Nanobody side chains at the surface of Ten1

A phenylalanine on one helix of the target stood out in the starting model, where it lay against tyrosine rings from the binder. The target was the nuclear telomere cap complex subunit Ten1 from Pseudomonas, possibly just one domain of it, and the binder was a nanobody. Every structure and every verdict on binding here came from computation, not from experiment.

Target sequence: MTATRRNYIRTEPPALLTDPLTITLDDHKLEGLNAYRQARHTWLSCEGSHDEKARLHALMVENANALMGFIGAAVQIALGEPDDYAPAEAE

Starting nanobody: QLQLVESGGGLVQAGGSLRLSCTASGSVGDMGWFRQGPGKEREFVAYITRLGMFRYYADSVKGRFTISRDNAKNTLYLQMNSLKSEDTAVYYCAARDADDPYRFVWGKGTRVTVSS

A model of the two together, with the target as the first chain:
């Protein structure tokens, strides 16, 4: 056991969300969406070297991850969901 | 086990400055700061991506707060300038695993009180 464990506490898959969920993309969420859309365009339209394309792809993925995180936080708040990771002292 | 330890909170007069720090015990991806004021919901403050190429701020703190990270020290910072009474809150460090963008791991928080 050589790697840091993530203290993820869920043992069952999350229940399927069956009701409509509305999330407003304002403020930093809108900024994140715009950054992703622009990074995607920059990557897809690049005619540069392999290394330049790889860098642009990584930036697009970085923006996608940030946006998913903003959405995940908004969903957690909207549904009143508990955290998925236990505090370290709870072990 | 991944742990986030915040420090730097305290009592400060309006107009003053504080610097918050958060050290992660293991590898992390994106990191951010959230806060929860008295009787309020936890709200977004600032966010920085793993590579540091993108930074995001709540409108209420733009121009006053600066997020940064030092990946060599596995540490996140929040420089808070021109503090106002409405900035009074418990400030939470948040991080996500580089491979799990969906949910944060949360620190226990550090209290910031801004007095007039």
């Amino acid at each position: 056991m050589t790697a840091t464990r993530r203290n993820y506490i869920r043992t069952e898959p999350p229940a399927l969300l069956t009701d409509p969920l509305t999330i407003t993309l304002d403020d930093h969420k809108l900024e994140g969406l715009n950054a992703y859309r622009q990074a995607r365009h920059t990557w897809l339209s690049c005619e540069g070297s392999h290394d330049e394309k790889a860098r642009l792809h990584a930036l697009m993925v970085e923006n996608a991850n940030a946006l998913m995180g903003f959405i995940g936080a908004a969903v957690q708040i909207a549904l009143g969901e508990p955290d998925d990771y236990a505090p370290a002292e709870a072990e | 086990q991944l742990q986030l330890v915040e420090s730097g909170g305290g009592l400060v007069q309006a107009g003053g400055s504080l610097r918050l720090s958060c050290t992660a015990s293991g590898s992390v991806g994106d990191m951010g700061w959230f806060r929860q004021g008295p009787g309020k919901e936890r709200e977004f403050v600032a966010y920085i991506t793993r590579l540091g190429m993108f930074r995001y701020y709540a409108d209420s703190v733009k121009g006053r707060f600066t997020i940064s990270r030092d990946n060599a020290k596995n540490t996140l910072y929040l420089q808070m300038n021109s503090l106002k009474s409405e900035d009074t809150a418990v400030y939470y460090c948040a991080a996500r695993d580089a491979d799990d963008p969906y949910r944060f791991v949360w620190g226990k928080g550090t209290r910031v009180t801004v007095s007039s």

Residues were numbered sequentially along each chain, not by an antibody scheme, making that phenylalanine Phe70. Each variant was made by mutating the incumbent, the best nanobody so far.

The first variant carried Met53Ser, replacing a methionine that rested on target Leu59. The modelled interaction got stronger, and this became the incumbent. Serine kept the leucine contact and hydrogen-bonded to target Glu62 and Asn63, suggesting that a small hydroxyl suited this polar patch better than a long nonpolar chain.

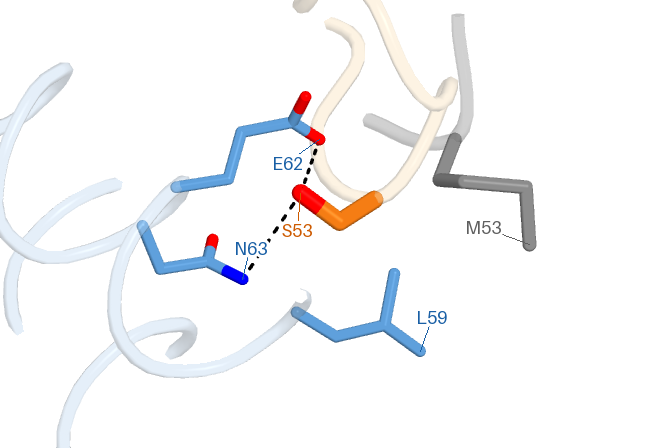
Met53Ser beside target Leu59, Glu62 and Asn63, with the old side chain gray, the new one orange and target residues blue. Each close-up shows one of several predicted models, with close polar atoms joined by dashes; only those that persist from model to model count as bonds in the text.

Tyr102Phe removed the hydroxyl from a ring lying against target Met68 and Gly72. Computed binding went down, and tyrosine stayed. The variant could not be placed reliably on the target, so no contacts were available to explain the loss.

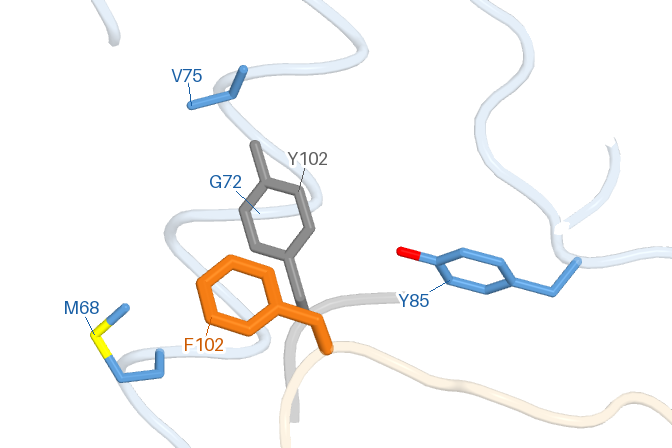
Tyr102Phe near target Met68, Gly72, Val75 and Tyr85.

Arg96Gln replaced an arginine that touched target Gly69 and hydrogen-bonded to its backbone. The variant was superior by the score, so Gln96 joined Ser53 in the incumbent. The nanobody shifted, glutamine bonded to target Asn65, and binder Tyr47 and Phe54 gained packing. A shorter, neutral side chain may have let the binder settle more comfortably along the helix.

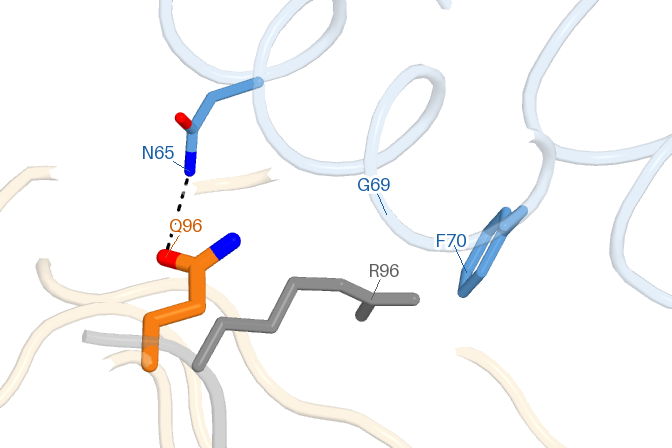
Arg96Gln with target Asn65, Gly69 and Phe70.

Tyr102Phe was then made in this new background, where the tyrosine still met target Met68 and Gly72. The modelled interaction got weaker. In a shifted pose, phenylalanine held only Gly72, while binder Pro101 lost target Met68 and its backbone bond to Gly69. With these neighbours, the hydroxyl apparently helped position the loop.

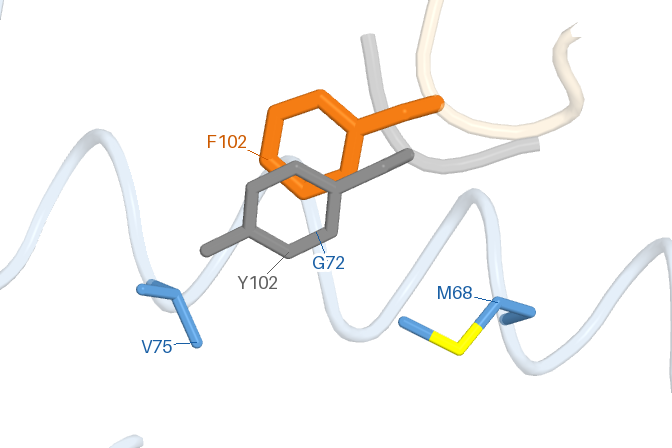
Tyr102Phe beside target Met68, Gly72 and Val75.

Tyr47Asn, Ser53Ala and Asp97Ser came together. On the target, the tyrosine had covered Ala66 and Phe70, the serine had bonded to Glu62, and the aspartate had formed a salt bridge with Arg6. Computed binding was about level, and the incumbent stayed. Asparagine kept target Phe70, alanine grazed Glu62, and the new serine met Tyr85. Fresh contacts elsewhere, including with target Ile77, may have offset the losses.

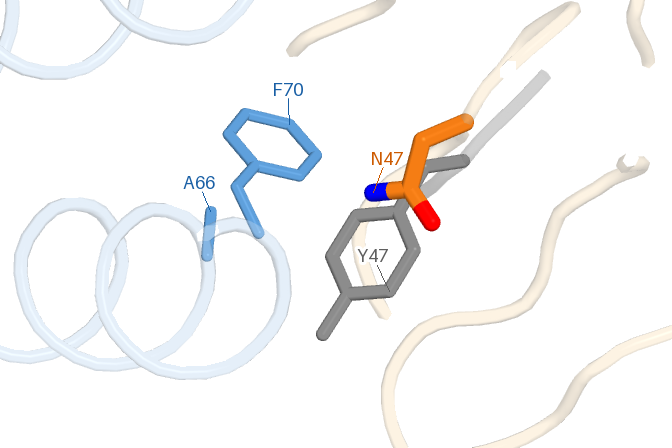
Tyr47Asn with target Ala66 and Phe70.

Ala98Trp changed a residue that had no lasting contact with the target. The variant was far inferior by the score and yielded no dependable pose. The bulky indole may not have fitted within the loop, though no contacts confirmed this.

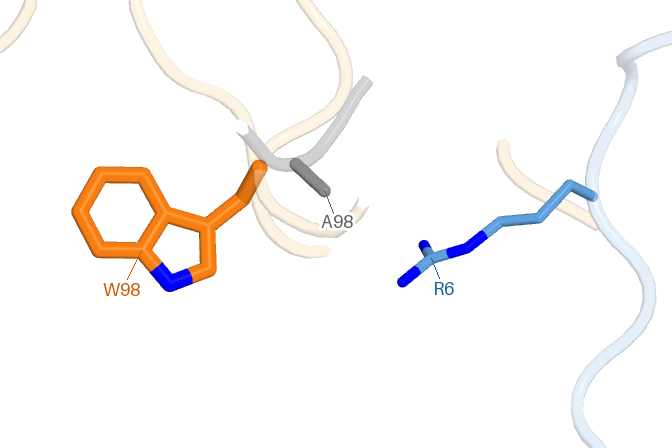
Ala98Trp laid onto the incumbent's pose, near target Arg6.

Asp99Gly, Pro101Leu and Tyr102Phe were combined in the same loop. The aspartate had no regular partner, the proline touched target Met68 and shared a backbone bond with Gly69, and the tyrosine lay on Met68 and Gly72. Computed binding went up sharply, and all three mutations entered the incumbent.

In the rearranged complex, leucine lay against target Asn65 and Met68, and phenylalanine nestled among Leu17, Met68, Ile71, Gly72 and Val75, a nonpolar patch suited to a ring without a hydroxyl. Glycine brushed target Tyr8 and Ile9. Binder Leu2 gained packing on target Tyr8 and binder Ser27 a backbone bond to it, although the salt bridge to target Arg6 was lost. Adding glycine and removing proline plausibly freed the loop to seat a ring that had been unfavorable alone, but no single mutation could take the credit.

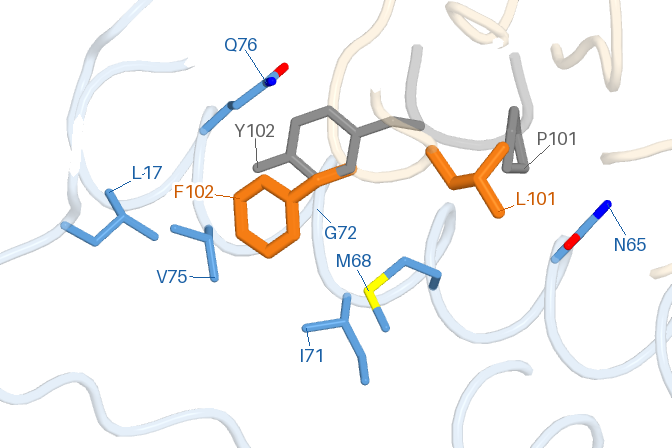
Tyr102Phe and Pro101Leu among target Leu17, Asn65, Met68, Ile71, Gly72 and Val75.

Val28Ile, Gly29Asn and Phe54Tyr followed. The valine had skimmed target Asn7 and Tyr8, the glycine had skimmed Asn7, and the phenylalanine had covered Leu59, Glu62 and Asn63. The modelled interaction became much weaker. Tyrosine added a hydrogen bond to target Asn63, but isoleucine found no stable partner, asparagine only grazed target Asn65, and the pose moved, parting binder Leu2 and Ser27 from target Tyr8. That loss probably outweighed the new bond.

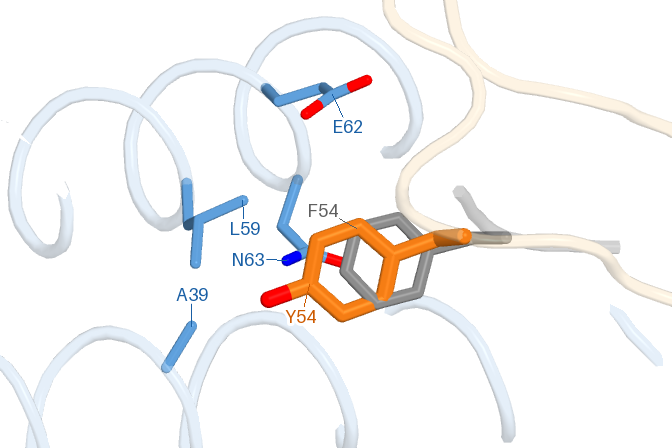
Phe54Tyr near target Ala39, Leu59, Glu62 and Asn63.

The next variant combined Val28Ser, Arg50Gln and Phe54Tyr. The valine and phenylalanine had the contacts just described, and the arginine lightly touched target Asn7. Computed binding hardly moved, and nothing was carried forward. Serine kept valine's faint contacts, while glutamine bonded to target Asn7 and tyrosine to Asn63. Tyr54 thus seemed tolerable, pointing to binder positions 28 and 29 as the likelier source of the previous drop.

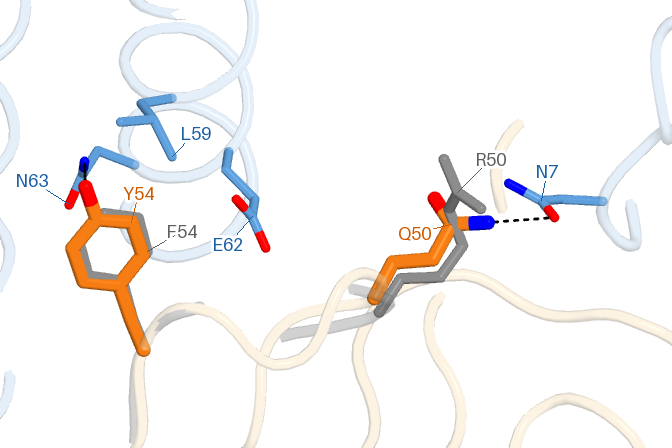
Phe54Tyr and Arg50Gln with target Asn7, Leu59, Glu62 and Asn63.

Tyr56Phe, Arg103Met and Val105Ala were made at once. The tyrosine had lain on target Glu31, Gly32 and Phe70 and bonded to Asn63. The arginine had touched target Pro14 and the like-charged Arg10 and bonded to the Glu12 backbone, and the valine had met target Tyr8. This variant was inferior by the score. In an altered pose, phenylalanine kept the packing without the bond, methionine moved to target Gln76, and alanine lost contact. Any of these losses could have outweighed relief of the charge repulsion.

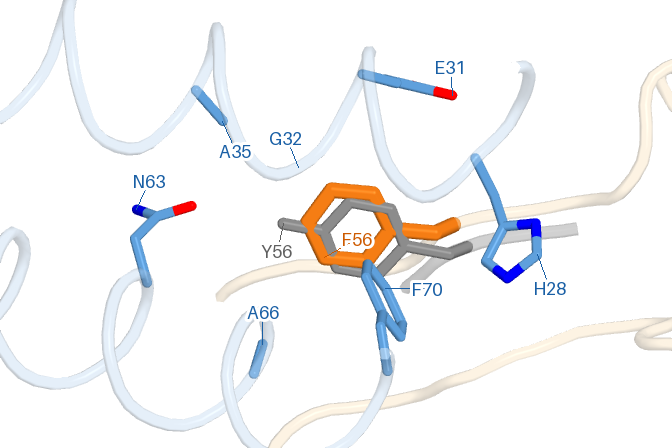
Tyr56Phe amid target residues including Glu31, Gly32, Asn63 and Phe70.

Phe104Leu altered a residue that covered target Gly69 and Ala73 and bonded through its backbone to Arg10. Computed binding went down steeply. Leucine retained only Ala73, the nanobody shifted, and binder Leu2 and Ser27 left target Tyr8. Glycine and alanine leave a shallow surface on a helix, which a broad ring probably covered better than a branched chain.

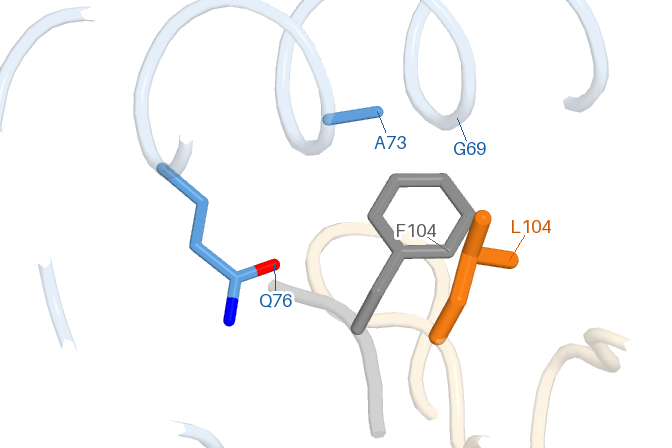
Phe104Leu beside target Gly69, Ala73 and Gln76.

Val28Thr put a hydroxyl on a side chain that just reached target Asn7 and Tyr8. The modelled interaction weakened. Threonine made no persistent contact, and binder Leu2 and Ser27 again lost target Tyr8. Since serine had been tolerated here alongside other mutations, polarity alone was not a convincing explanation.

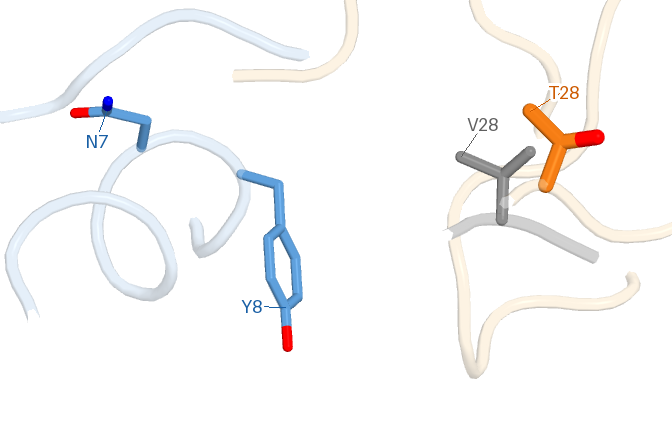
Val28Thr near target Asn7 and Tyr8.

Val105Tyr enlarged a side chain resting on target Tyr8. By the score, the result was inferior. Tyrosine found no settled partner, and binder Leu2 and Ser27 came away from target Tyr8, so the new side chain seemingly could not be accommodated without disturbing that loop.

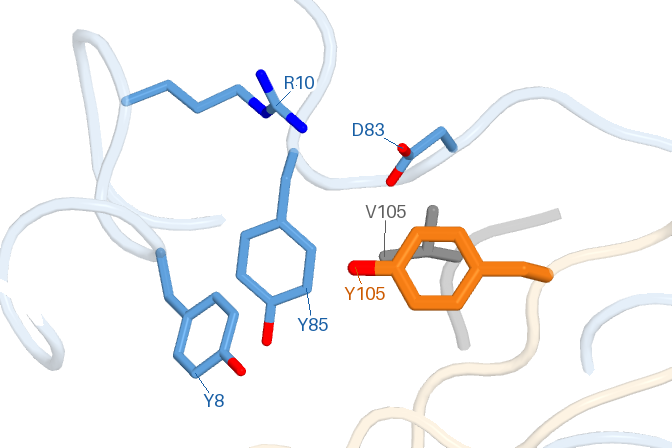
Val105Tyr with target Tyr8, Arg10, Asp83 and Tyr85.

Gly29Trp, Tyr47Glu and Tyr56Met changed the glycine beside target Asn7 and both tyrosines on target Phe70, one of which also bonded to Asn63. The modelled interaction got far weaker, and no trustworthy pose emerged. Crowding at the glycine, a charge against nonpolar surface and lost ring packing were all possible causes that could not be separated.

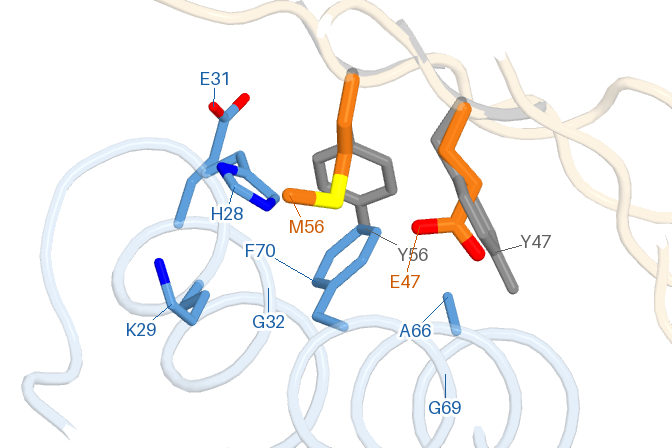
Tyr56Met and Tyr47Glu laid onto the incumbent's pose, near target Glu31, Gly32, Ala66 and Phe70.

Gly99Thr added a side chain where glycine had brushed target Tyr8 and Ile9. Computed binding went down. Threonine packed against Ile9, but binder Asp97 lost that same residue and its bond to the target Arg10 backbone. The branched side chain may have displaced its neighbour or stiffened the loop.

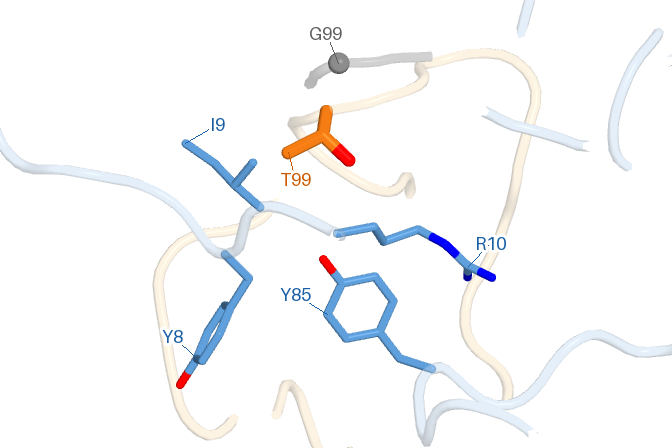
Gly99Thr beside target Tyr8, Ile9, Arg10 and Tyr85.

Leu51Ser replaced a leucine leaning on target Glu62. The variant roughly tied by the score, and leucine was retained. The new serine hydrogen-bonded to Glu62 while binder Ser53 stopped doing so, which looked like an even exchange.

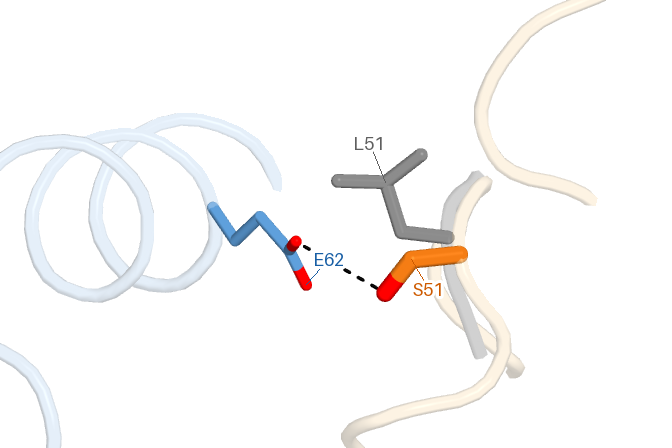
Leu51Ser with target Glu62.

Val105Phe placed a ring where valine touched target Tyr8. Computed binding was essentially unchanged, and the incumbent stood. Phenylalanine spread across target Tyr8, Ile9 and Arg10, but binder Asp97 and Ala98 lost hydrogen bonds to that stretch, perhaps cancelling the gain. The comparison suggested that tyrosine's hydroxyl, more than its size, had been the difficulty here.

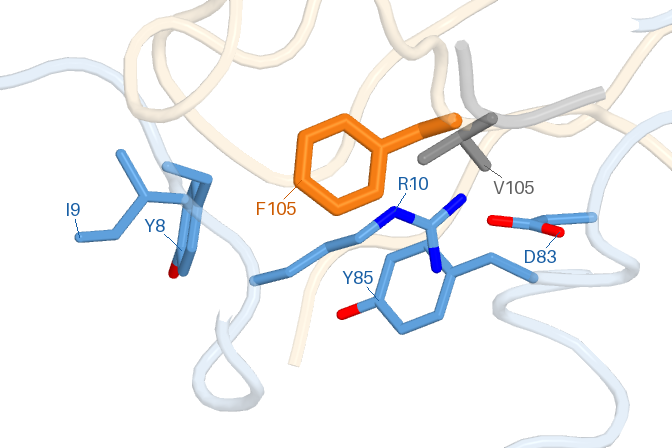
Val105Phe near target Tyr8, Ile9, Arg10, Asp83 and Tyr85.

Tyr56Gln exchanged the residue that lay on target Glu31, Gly32 and Phe70 and bonded to Asn63. The modelled interaction became much weaker, leaving the pose uncertain. Glutamine could offer hydrogen bonds, but presumably could not replace a flat ring across the surface left open by the target's glycine.

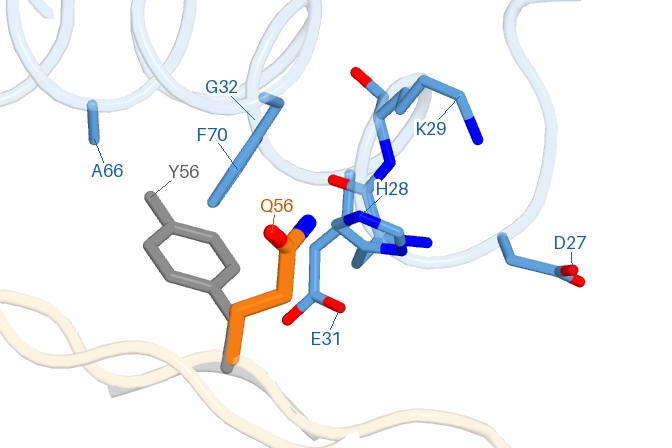
Tyr56Gln laid onto the incumbent's pose, near target His28, Glu31, Gly32 and Phe70.

The best design overall was the seventh variant, carrying Met53Ser, Arg96Gln, Asp99Gly, Pro101Leu and Tyr102Phe. It was far superior to the start by the score, and its interface was predicted with moderate confidence.

Final nanobody: QLQLVESGGGLVQAGGSLRLSCTASGSVGDMGWFRQGPGKEREFVAYITRLGSFRYYADSVKGRFTISRDNAKNTLYLQMNSLKSEDTAVYYCAAQDAGDLFRFVWGKGTRVTVSS

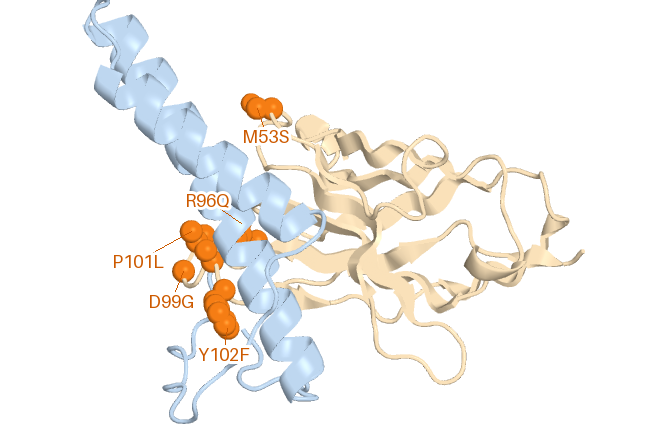
The whole final complex, with the target pale blue, the binder pale orange and side chains that differ from the start as orange spheres.

The predictions favored aromatic binder side chains on the target's helices: Tyr56 over Gly32 and Phe70, Phe104 over Gly69 and Ala73, and Phe102 in the nonpolar patch around Met68 and Ile71. The last was favored only in company with binder Gly99 and Leu101. Along the polar stretch from target Glu62 to Asn65, they preferred neutral hydrogen-bonding residues, serine at binder position 53 and glutamine at 96. Binder positions 47, 50, 51 and 54 each tolerated a change, mostly in combination, without a predicted gain.

The predictions also favored keeping the binder against the target loop from Asn7 to Arg10, through binder Leu2, Ser27, Asp97 and Ala98, with nonpolar valine or phenylalanine at 105. Loss of the backbone bond between binder Ser27 and target Tyr8 repeatedly accompanied lower computed binding. The binder changes they disfavored were removing the ring at 56 or 104, tryptophan at 98, threonine at 28 or 99, tyrosine at 105 and, less certainly, added bulk at 29.